A leucine on a β-strand, flanked by small side chains and bordered by charged residues, marked the site examined here on a DUF3168 domain-containing protein from Rhodobacterales. Against it lay a helical minibinder of 86 residues. All structures and effects below were predicted by a model, not measured, and may not reflect real binding.

Target sequence: MADGYALELQKALVAALKSSADVSALVAGRIYDHPPDGASLPYIRIGGIVPRPVRAQASRAAILTYSMEVHSRSGGSGRVEATKIGHAVTEALNEREDALASADLAVVQNHWITTTVERNNDGETYSAIVAFEALISG

Starting binder: NIELTEDIRELIELGMELLVHLIKEAKDPEEKRVLRRIFRLFFRAYNNGQVSPSTIRRMKRYVKKLVKIFKRNGGEDLLEILEAIQ

Modelled complex:
């Protein structure tokens, strides 16, 4: 059951990010599950959506954790760019339960946990990991 | 806090199922937010496996109101839930 929720949540997350003007201004349509080789920077990759164990097994509720991975180039403004995109992602998703809900999926809570920004080992790019937790039920 | 008995667990499960139906049907964002807040109360108790006796009394009151709402299919009955929270 949790795997079906993850797929539905992923669809809703992509739609929410693509409909955000601030996100679109920063990454255009470059929101990927599997970025192509040589993908233009910046872009967002949708990290894995992972269920957390719960005692509520008799209910259809699940807690899902997920992240948005922002990838940007280091030049001049790289950390700033990754941070700006991370903020836009957070504004598009944090506490936006109505935007993520559908007829088949109630989103009870969707909240930001933390953002970590790091310079990648290649010295050329930055990554921002924007982590969230969702309480959902079908 | 006390550990959940089977009866209390079933009460919580019923409440959560009724709340999900109302969250999906509600059209007013404020009503949805209230229903989500109540759902989180039920879910936390269920997931923790423990709940205070006063919270059990609140949950029984909520479920009683939710059952009435479900039978009436009423947005007006959501106001009764909001007042109970206040």
């Amino acid at each position: 059951m949790a795997d079906g929720y993850a797929l539905e949540l992923q669809k809703a997350l992509v739609a929410a990010l693509k409909s955000s003007a601030d996100v679109s201004a920063l990454v255009a349509g470059r929101i990927y599950d599997h970025p192509p080789d040589g993908a233009s920077l910046p872009y967002i990759r949708i990290g894995g959506i992972v269920p957390r164990p719960v005692r509520a097994q008799a209910s259809r509720a699940a807690i899902l954790t997920y992240s948005m991975e922002v990838h940007s180039r280091s030049g001049g403004s790289g950390r700033v760019e990754a941070t700006k995109i991370g903020h836009a992602v957070t504004e598009a998703l944090n506490e936006r339960e109505d935007a993520l809900a559908s007829a088949d999926l109630a989103v009870v809570q969707n909240h930001w946990i933390t953002t970590t920004v790091e310079r990648n080992n290649d010295g050329e790019t930055y990554s921002a990991i924007v982590a969230f937790e969702a309480l959902i039920s079908g | 806090n006390i550990e959940l008995t089977e009866d209390i667990r079933e009460l919580i499960e019923l409440g959560m199922e009724l709340l999900v139906h109302l969250i999906k049907e509600a059209k007013d964002p404020e009503e949805k937010r209230v229903l989500r807040r109540i759902f989180r109360l039920f879910f936390r108790a269920y997931n923790n496996g423990q709940v205070s006796p006063s919270t059990i009394r609140r949950m029984k009151r909520y479920v009683k109101k939710l059952v009435k709402i479900f039978k009436r299919n009423g947005g007006e009955d959501l106001l009764e839930i909001l007042e109970a929270i206040q």

That leucine, the target's Leu135, formed a nonpolar patch with Ala61, Ile63 and Val108, which the binder's second helix covered with Phe39 and Phe43. On the same helix, Arg36 reached the target's Asp98 and Asn47 the backbone of its Arg55, while the first helix contributed Val20 and Lys24. Each round made substitutions in the best binder so far, the template, and was judged against it.

Introduced into the binder in round 1, p.Glu17Asp/p.Val20Gly/p.Asn47Gln/p.Gly75His gave an improved predicted affinity. Asp17, unlike the glutamate before it, lay against the target's Arg60 and hydrogen-bonded to its backbone. The longer Gln47 kept the bond to the target's Arg55 backbone and also rested against that residue. Gly20 gave up most of valine's contact with the target's Ser137, and His75 stayed clear of the interface. Elsewhere, the binder's Lys24 reached the target's Ala103 and Asp104, and its Arg33 paired with Asp98. No substitution could be credited alone, and all four entered the template.

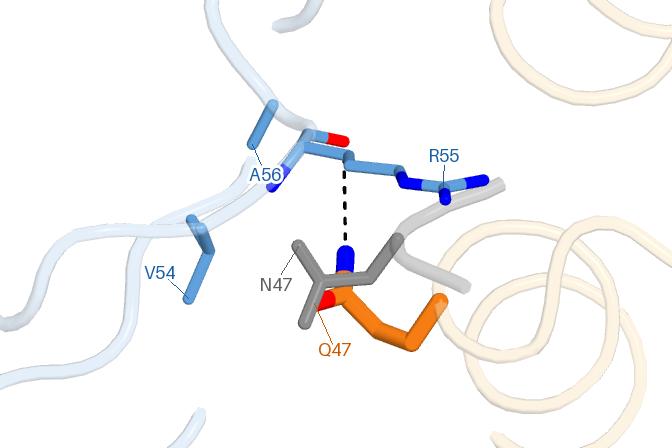
Close-up of p.Asn47Gln beside Val54, Arg55 and Ala56, with the old side chain gray, the new one orange and target residues blue. Only one of the repeated predictions is pictured each time, with dashes for its possible hydrogen bonds; the text goes by what most predictions agree on, which may be fewer bonds.

In round 2, here is what p.Arg36Thr did: it sharply lowered predicted affinity. Arg36 had lain along the target's Glu97 and Val108, formed a salt bridge with Asp98 and hydrogen-bonded to the Val107 backbone. Threonine kept only the Val108 contact, presumably because a short, neutral side chain could supply neither the reach nor the charge. Arginine stayed.

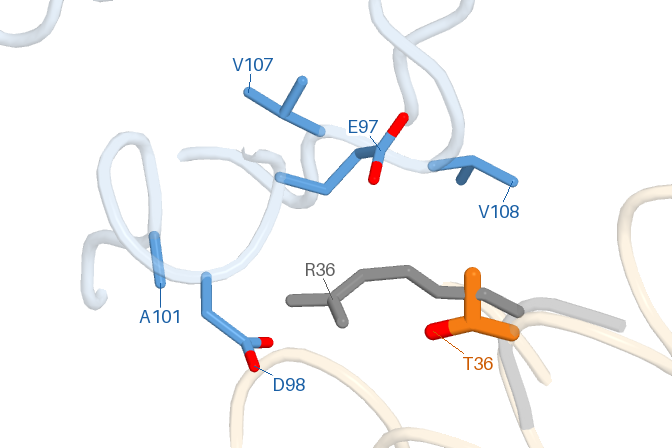
p.Arg36Thr near the target's Glu97, Asp98, Val107 and Val108.

The p.Phe39His variant of round 3, set against the template, was predicted to be a much weaker binder. Phe39 had spanned the target's Ala61, Val108, Leu135 and Ser137, whereas histidine met only Val108. Its smaller, more polar ring probably made a poor cover for this largely nonpolar surface, and it was not kept.

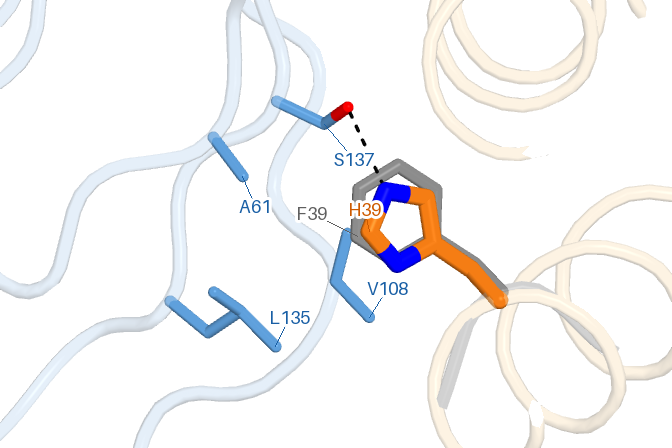
p.Phe39His with the target's Ala61, Val108, Leu135 and Ser137.

What p.Lys32Leu did to modelled binding in round 4 was improve it. Lysine had only grazed the target's Asp98 and Ala101, and leucine only grazed Asp98. The binder even lost the salt bridge from Arg33 and a hydrogen bond from Arg40, so the contacts did not explain the gain. Leu32 joined the template.

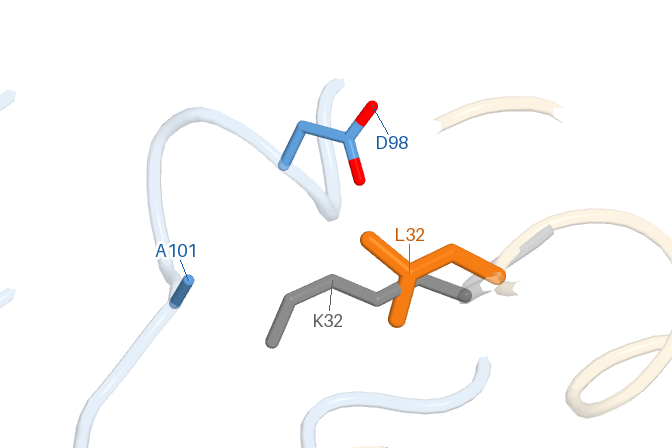
p.Lys32Leu beside the target's Asp98 and Ala101.

Round 5 examined p.Phe39His/p.Gln47Asn. Predicted binding was greatly diminished, and the model could not place the binder reliably. The variant shortened the side chain lying against the target's Arg55, but histidine at binder position 39 had already been costly alone and may have been enough to cause the drop. The pair was discarded.

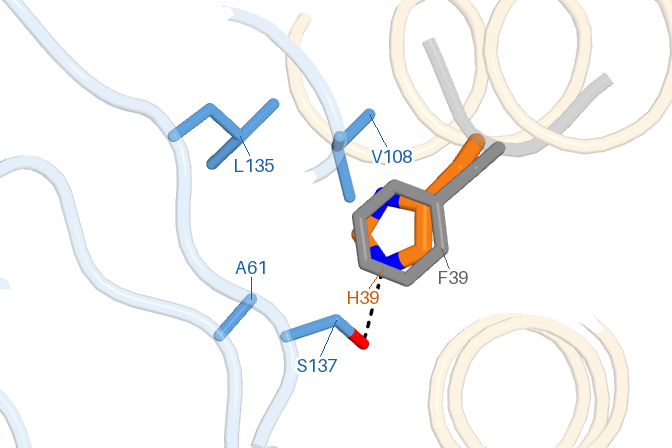
p.Phe39His among the target's Ala61, Val108, Leu135 and Ser137.

With the template as the baseline, p.Glu13Lys/p.Asp17Met/p.Arg36Ala/p.Arg40Ala steeply lowered predicted affinity in round 6. No dependable complex emerged. Glu13 and Asp17 had faced the target's loop from Ala58 to Arg60, and the two arginines had lain against Val108 and its neighbors. Losing Arg36 was a likely cause, given round 2, though its share could not be separated. The template stood.

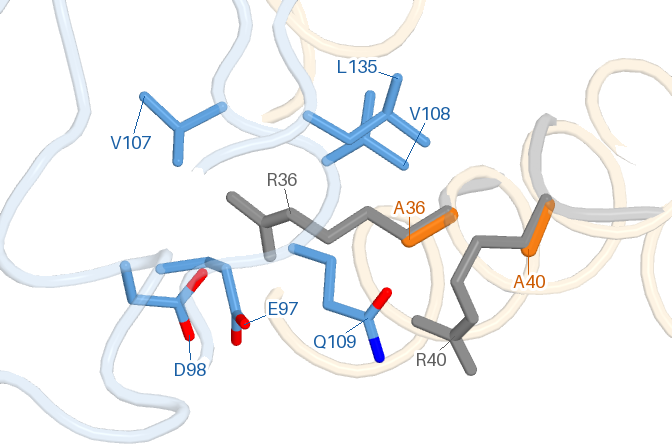
p.Arg36Ala/p.Arg40Ala overlaid on the template's pose, near the target's Glu97, Asp98, Val108 and Gln109.

Once in the binder, the round 7 set, p.Asp17Asn/p.Ile23Pro/p.Lys24Ser/p.Phe43Tyr, left predicted affinity severely compromised. The binder's position became uncertain. Ile23 had touched the target's Ala106, and Lys24 had run along Ala103 to Ala106. Proline tends to disrupt a helix and serine lacks lysine's length, so either could have outweighed the milder changes at positions 17 and 43. None was retained.

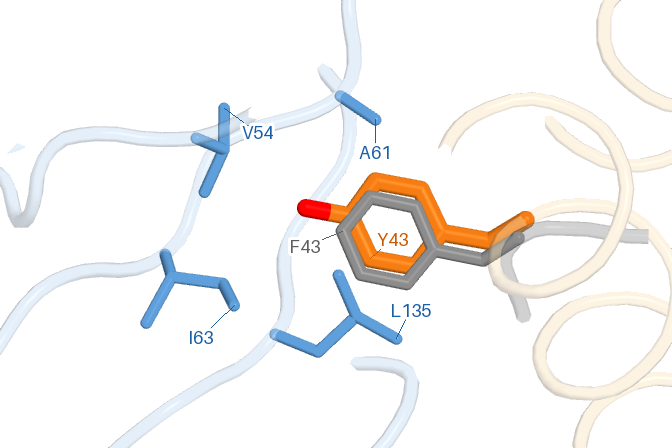
p.Phe43Tyr overlaid on the template's pose, with the target's Val54, Ala61, Ile63 and Leu135.

Round 8 brought p.Phe39Tyr/p.Asp77Glu, which kept predicted affinity about unchanged. Tyrosine lost the target's Ala61 but still covered Val108, Leu135 and Ser137, while binder position 77 remained away from the target. Preserving the six-membered ring apparently preserved the contacts that mattered. A tie did not displace the template.

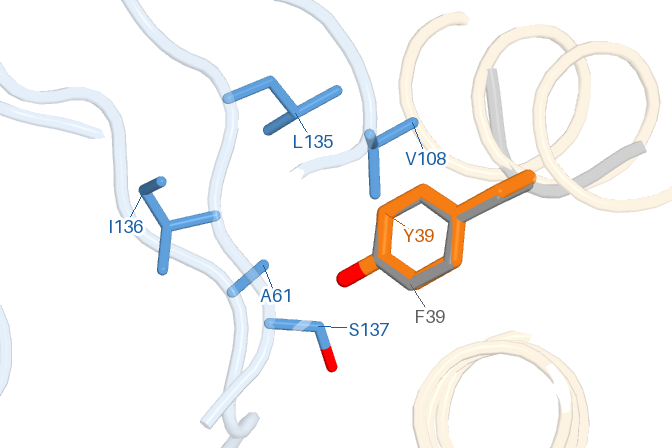
p.Phe39Tyr against the target's Ala61, Val108, Leu135 and Ser137.

Set against the template in round 9, the p.Phe39Leu variant was a far weaker binder in the model. Like histidine in round 3, leucine retained only the target's Val108, and the binder's Gln47 also loosened its hold on Arg55. Hydrophobicity alone therefore seemed insufficient without a broad, flat ring that extended to Leu135 and Ser137. Phenylalanine remained.

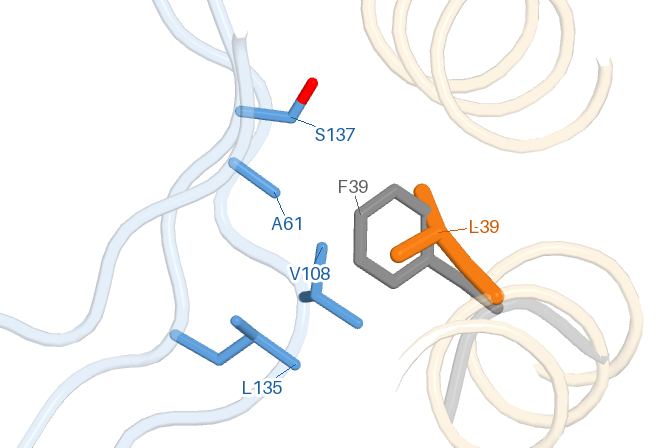
p.Phe39Leu with the target's Ala61, Val108, Leu135 and Ser137.

What p.Glu13Ala/p.Phe39His did to predicted binding in round 10 was reduce it greatly. Ala13 still touched the target's Ala58 but no longer Ser59. His39 reached Val108 and Leu135 this time, yet missed Ala61 and Ser137. The binder's Arg9 also came close to the target's Arg55, bringing like charges together. Histidine was again the likelier cause, and the variant was dropped.

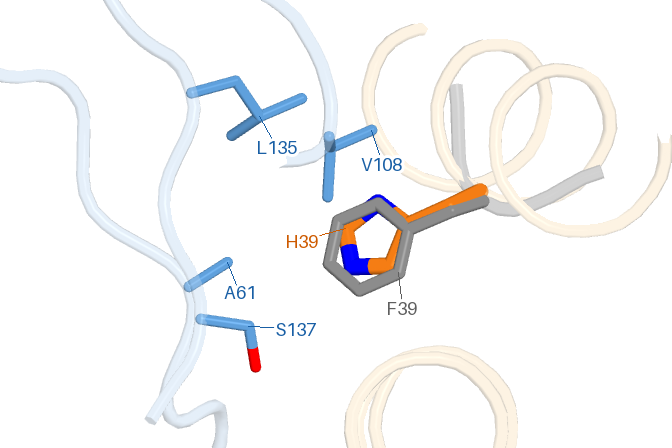
p.Phe39His beside the target's Ala61, Val108, Leu135 and Ser137.

Round 11 tested p.Ile23Val/p.Arg36Met/p.Phe39Ser/p.Phe43Tyr. Modelled binding was heavily diminished, with no trustworthy arrangement of the two chains. Methionine could not replace arginine's salt bridge to the target's Asp98, and serine offered almost nothing to cover Val108 and Leu135. Either loss could plausibly have sufficed, so little was learned about the other two substitutions. The template was unchanged.

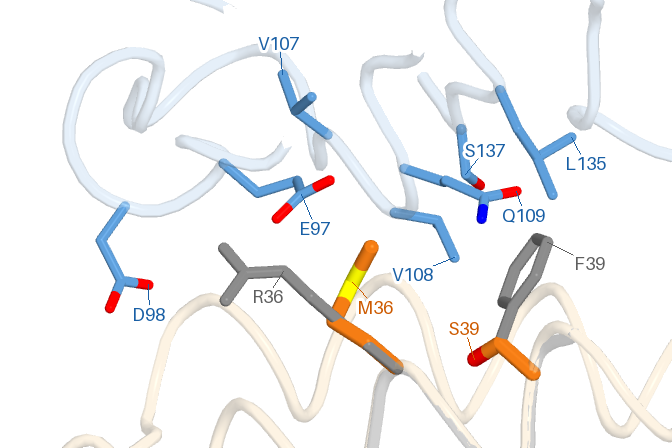
p.Arg36Met/p.Phe39Ser overlaid on the template's pose, near the target's Asp98, Val108, Leu135 and Ser137.

Relative to the template, p.Arg40Thr/p.Phe43Tyr held predicted affinity near baseline in round 12. Arg40 had rested on the target's Val108 and Gln109, whereas threonine only brushed Val108 and Leu135. Tyr43 kept phenylalanine's contacts with Ala61, Ile63 and Leu135. Hydrogen bonds appeared from the binder's Glu13 to the target's Ser59, and from its Gln47 to the Ala56 backbone. Arg40 thus looked more dispensable than Arg36, although a loss and a gain might have cancelled. Neither substitution was adopted.

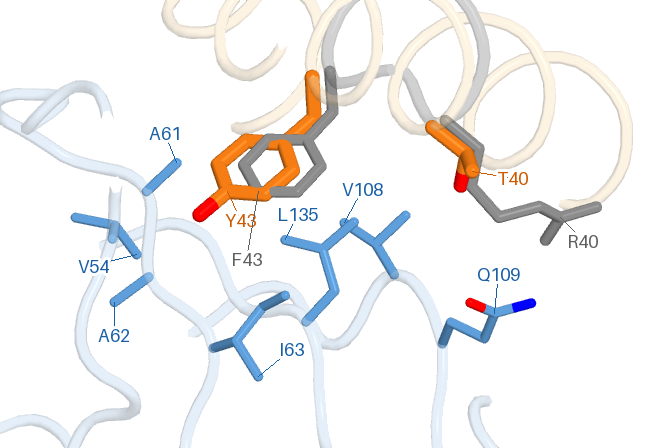
p.Arg40Thr/p.Phe43Tyr with the target's Ala61, Ile63, Val108, Gln109 and Leu135.

Introduced in round 13, p.Gly20Ala/p.Glu25Lys/p.Phe39Tyr/p.Val67Ile gave a predicted affinity that was essentially conserved. Ala20, like glycine, only skimmed the target around Ala106 and Ser137, and binder positions 25 and 67 made no lasting contact. Tyr39 again covered the target's Val108, Leu135 and Ser137, which supported it as a substitute for phenylalanine. The template was kept.

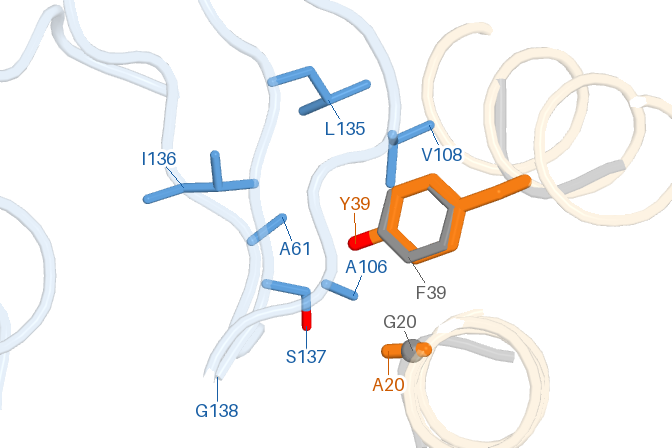
p.Gly20Ala/p.Phe39Tyr near the target's Ala106, Val108, Leu135 and Ser137.

Here is what p.Lys24Glu did in round 14: it lowered predicted affinity by a wide margin. Lysine had stretched along the target's Ala103, Asp104, Leu105 and Ala106 and hydrogen-bonded to the backbone of Gly138. Glutamate merely brushed Ala103, and the binder's Ile23 lost Ala106. A carboxylate could not donate that hydrogen bond and was probably unwelcome beside the acidic Asp104. Lysine stayed.

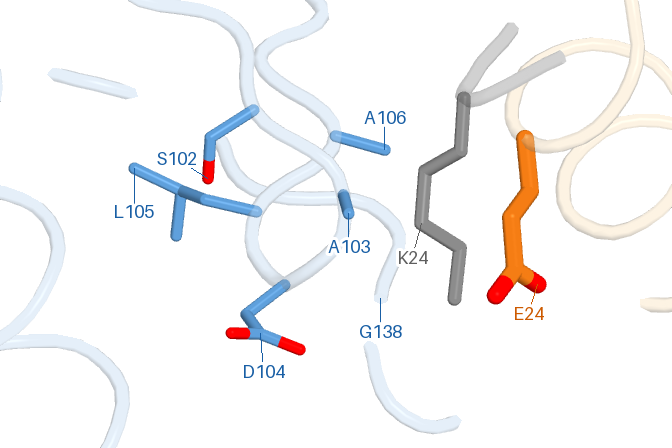
p.Lys24Glu alongside the target's Ala103, Asp104, Leu105, Ala106 and Gly138.

The p.His21Asp/p.Phe43Tyr variant of round 15 was predicted to be a stronger binder than the template. His21 had made no lasting contact, but aspartate formed a salt bridge with the target's Arg60. Tyr43 stayed on Ala61, Ile63 and Leu135, and the hydrogen bonds to the target's Ser59 and Ala56 seen in round 12 returned. The new charge pair was a plausible source of the gain, though neither substitution was tested alone. Both were carried forward.

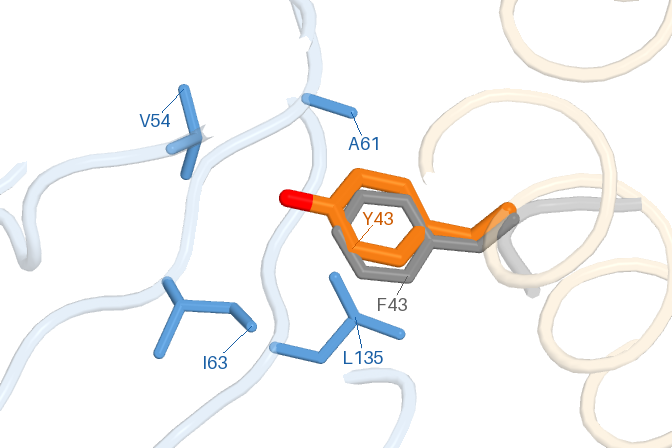
p.Phe43Tyr against the target's Val54, Ala61, Ile63 and Leu135.

What p.Glu13Ala did to predicted binding in round 16 was essentially nothing. Alanine gave up glutamate's contact with the target's Ala58 and its hydrogen bonds to Ser59, touching Arg55 instead. The binder's Glu10 formed a salt bridge with Arg55, and its Tyr43 and Tyr46 picked up the target's Val54, which may have compensated. This tolerance also pointed to His39 as the trouble in round 10. Glu13 was retained.

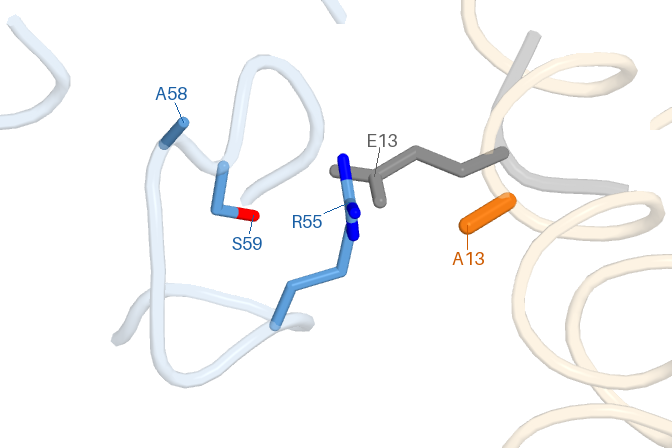
p.Glu13Ala near the target's Arg55, Ala58 and Ser59.

In round 17, p.Asp17His was examined, and modelled binding was practically unaffected. Histidine lay against the target's Arg60 as aspartate had, and added a hydrogen bond to Ser59. A negative charge seemed unnecessary here, perhaps because the binder's Asp21 already paired with Arg60. Asp17 remained in the template.

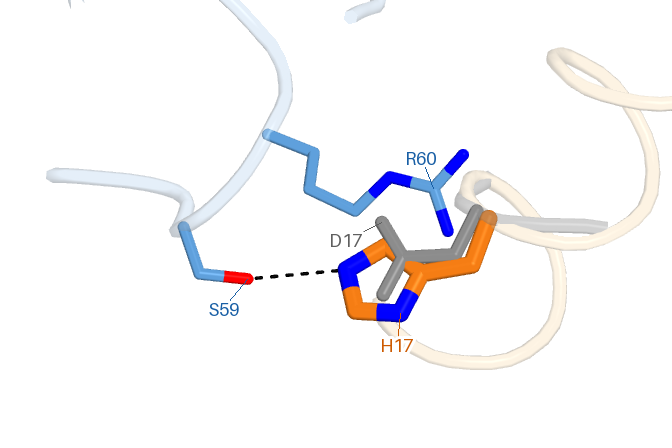
p.Asp17His beside the target's Ser59 and Arg60.

Taking the template as the baseline, p.Arg36Lys/p.Phe39Met/p.Arg40Glu/p.Tyr46Gly drastically lowered predicted affinity in round 18. The model found no convincing placement. Lysine kept the charge at position 36 without arginine's broad hydrogen-bonding group, methionine removed the ring over the target's Leu135, and Glu40 reversed a charge beside Val108. Glycine eliminated a tyrosine that had contacted the target from Ala56 to Ala58. The causes could not be separated, and the set was rejected.

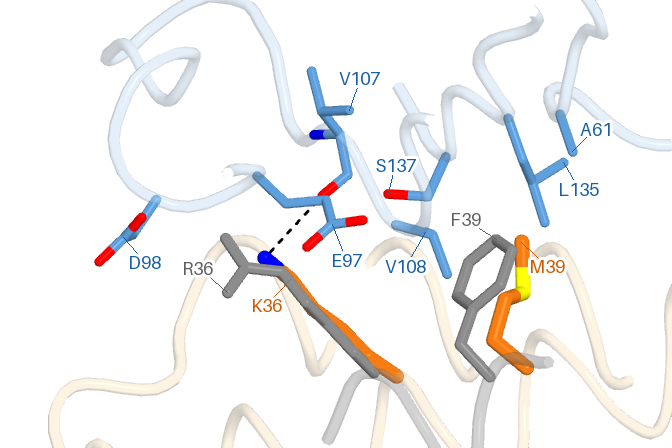
p.Arg36Lys/p.Phe39Met with the target's Glu97, Asp98, Val108 and Leu135.

Introduced into the binder in round 19, p.Lys24Arg/p.Leu32Asp/p.Arg36Phe/p.Phe39Ile gave a badly compromised predicted affinity. The complex was too uncertain for new contacts to be read. Phe36 could not pair with the target's Asp98, Asp32 would have put a like charge near it, and Ile39 lacked an aromatic ring. Amid those changes, the conservative Arg24 could not be judged. The template stood.

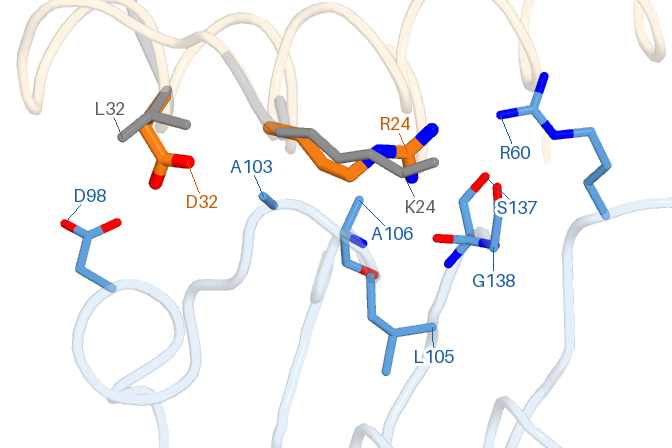
p.Lys24Arg/p.Leu32Asp overlaid on the template's pose, near the target's Arg60, Asp98, Ala103 and Gly138.

The best design was therefore the round 15 variant, carrying p.Glu17Asp/p.Val20Gly/p.His21Asp/p.Lys32Leu/p.Phe43Tyr/p.Asn47Gln/p.Gly75His. It was predicted to bind far better than the starting design, and its interface was modelled with confidence.

Final binder: NIELTEDIRELIELGMDLLGDLIKEAKDPEELRVLRRIFRLFYRAYQNGQVSPSTIRRMKRYVKKLVKIFKRNGHEDLLEILEAIQ

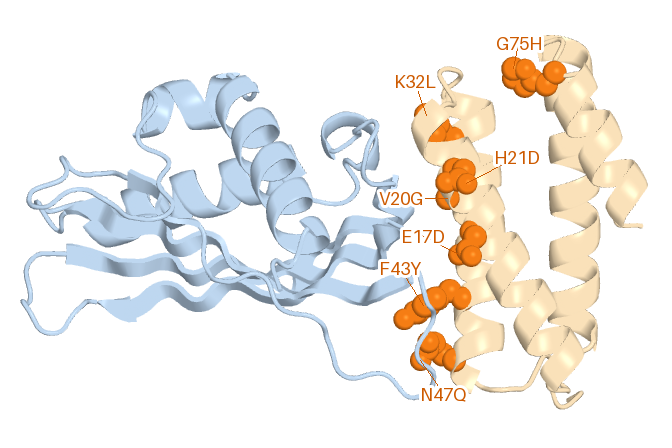
The final complex, with the target pale blue, the binder pale orange and side chains that differ from the start as orange spheres.

For this target, the predictions most clearly favored three binder side chains that were present from the start. Position 39 called for phenylalanine or tyrosine across the target's Val108, Leu135 and Ser137. Position 36 called for arginine, reaching the target's Asp98 and the Val107 backbone. Position 24 called for lysine, running along the target's Ala103 to Ala106 and bonding to Gly138.

Around these, the favored binders had an aromatic ring at position 43 over the target's Ile63 and Leu135, and tyrosine at 46 and glutamine at 47 along its loop from Arg55 to Ala58. The best also had aspartate at 21 opposite the target's Arg60, although none of these was tested in isolation. Leucine at 32 helped for no evident reason, while positions 13 and 17, and probably 40, allowed some variation. The predictions argued against histidine or an aliphatic side chain at 39, a short, neutral one at 36, an acid at 24, and replacing several of these anchors at once.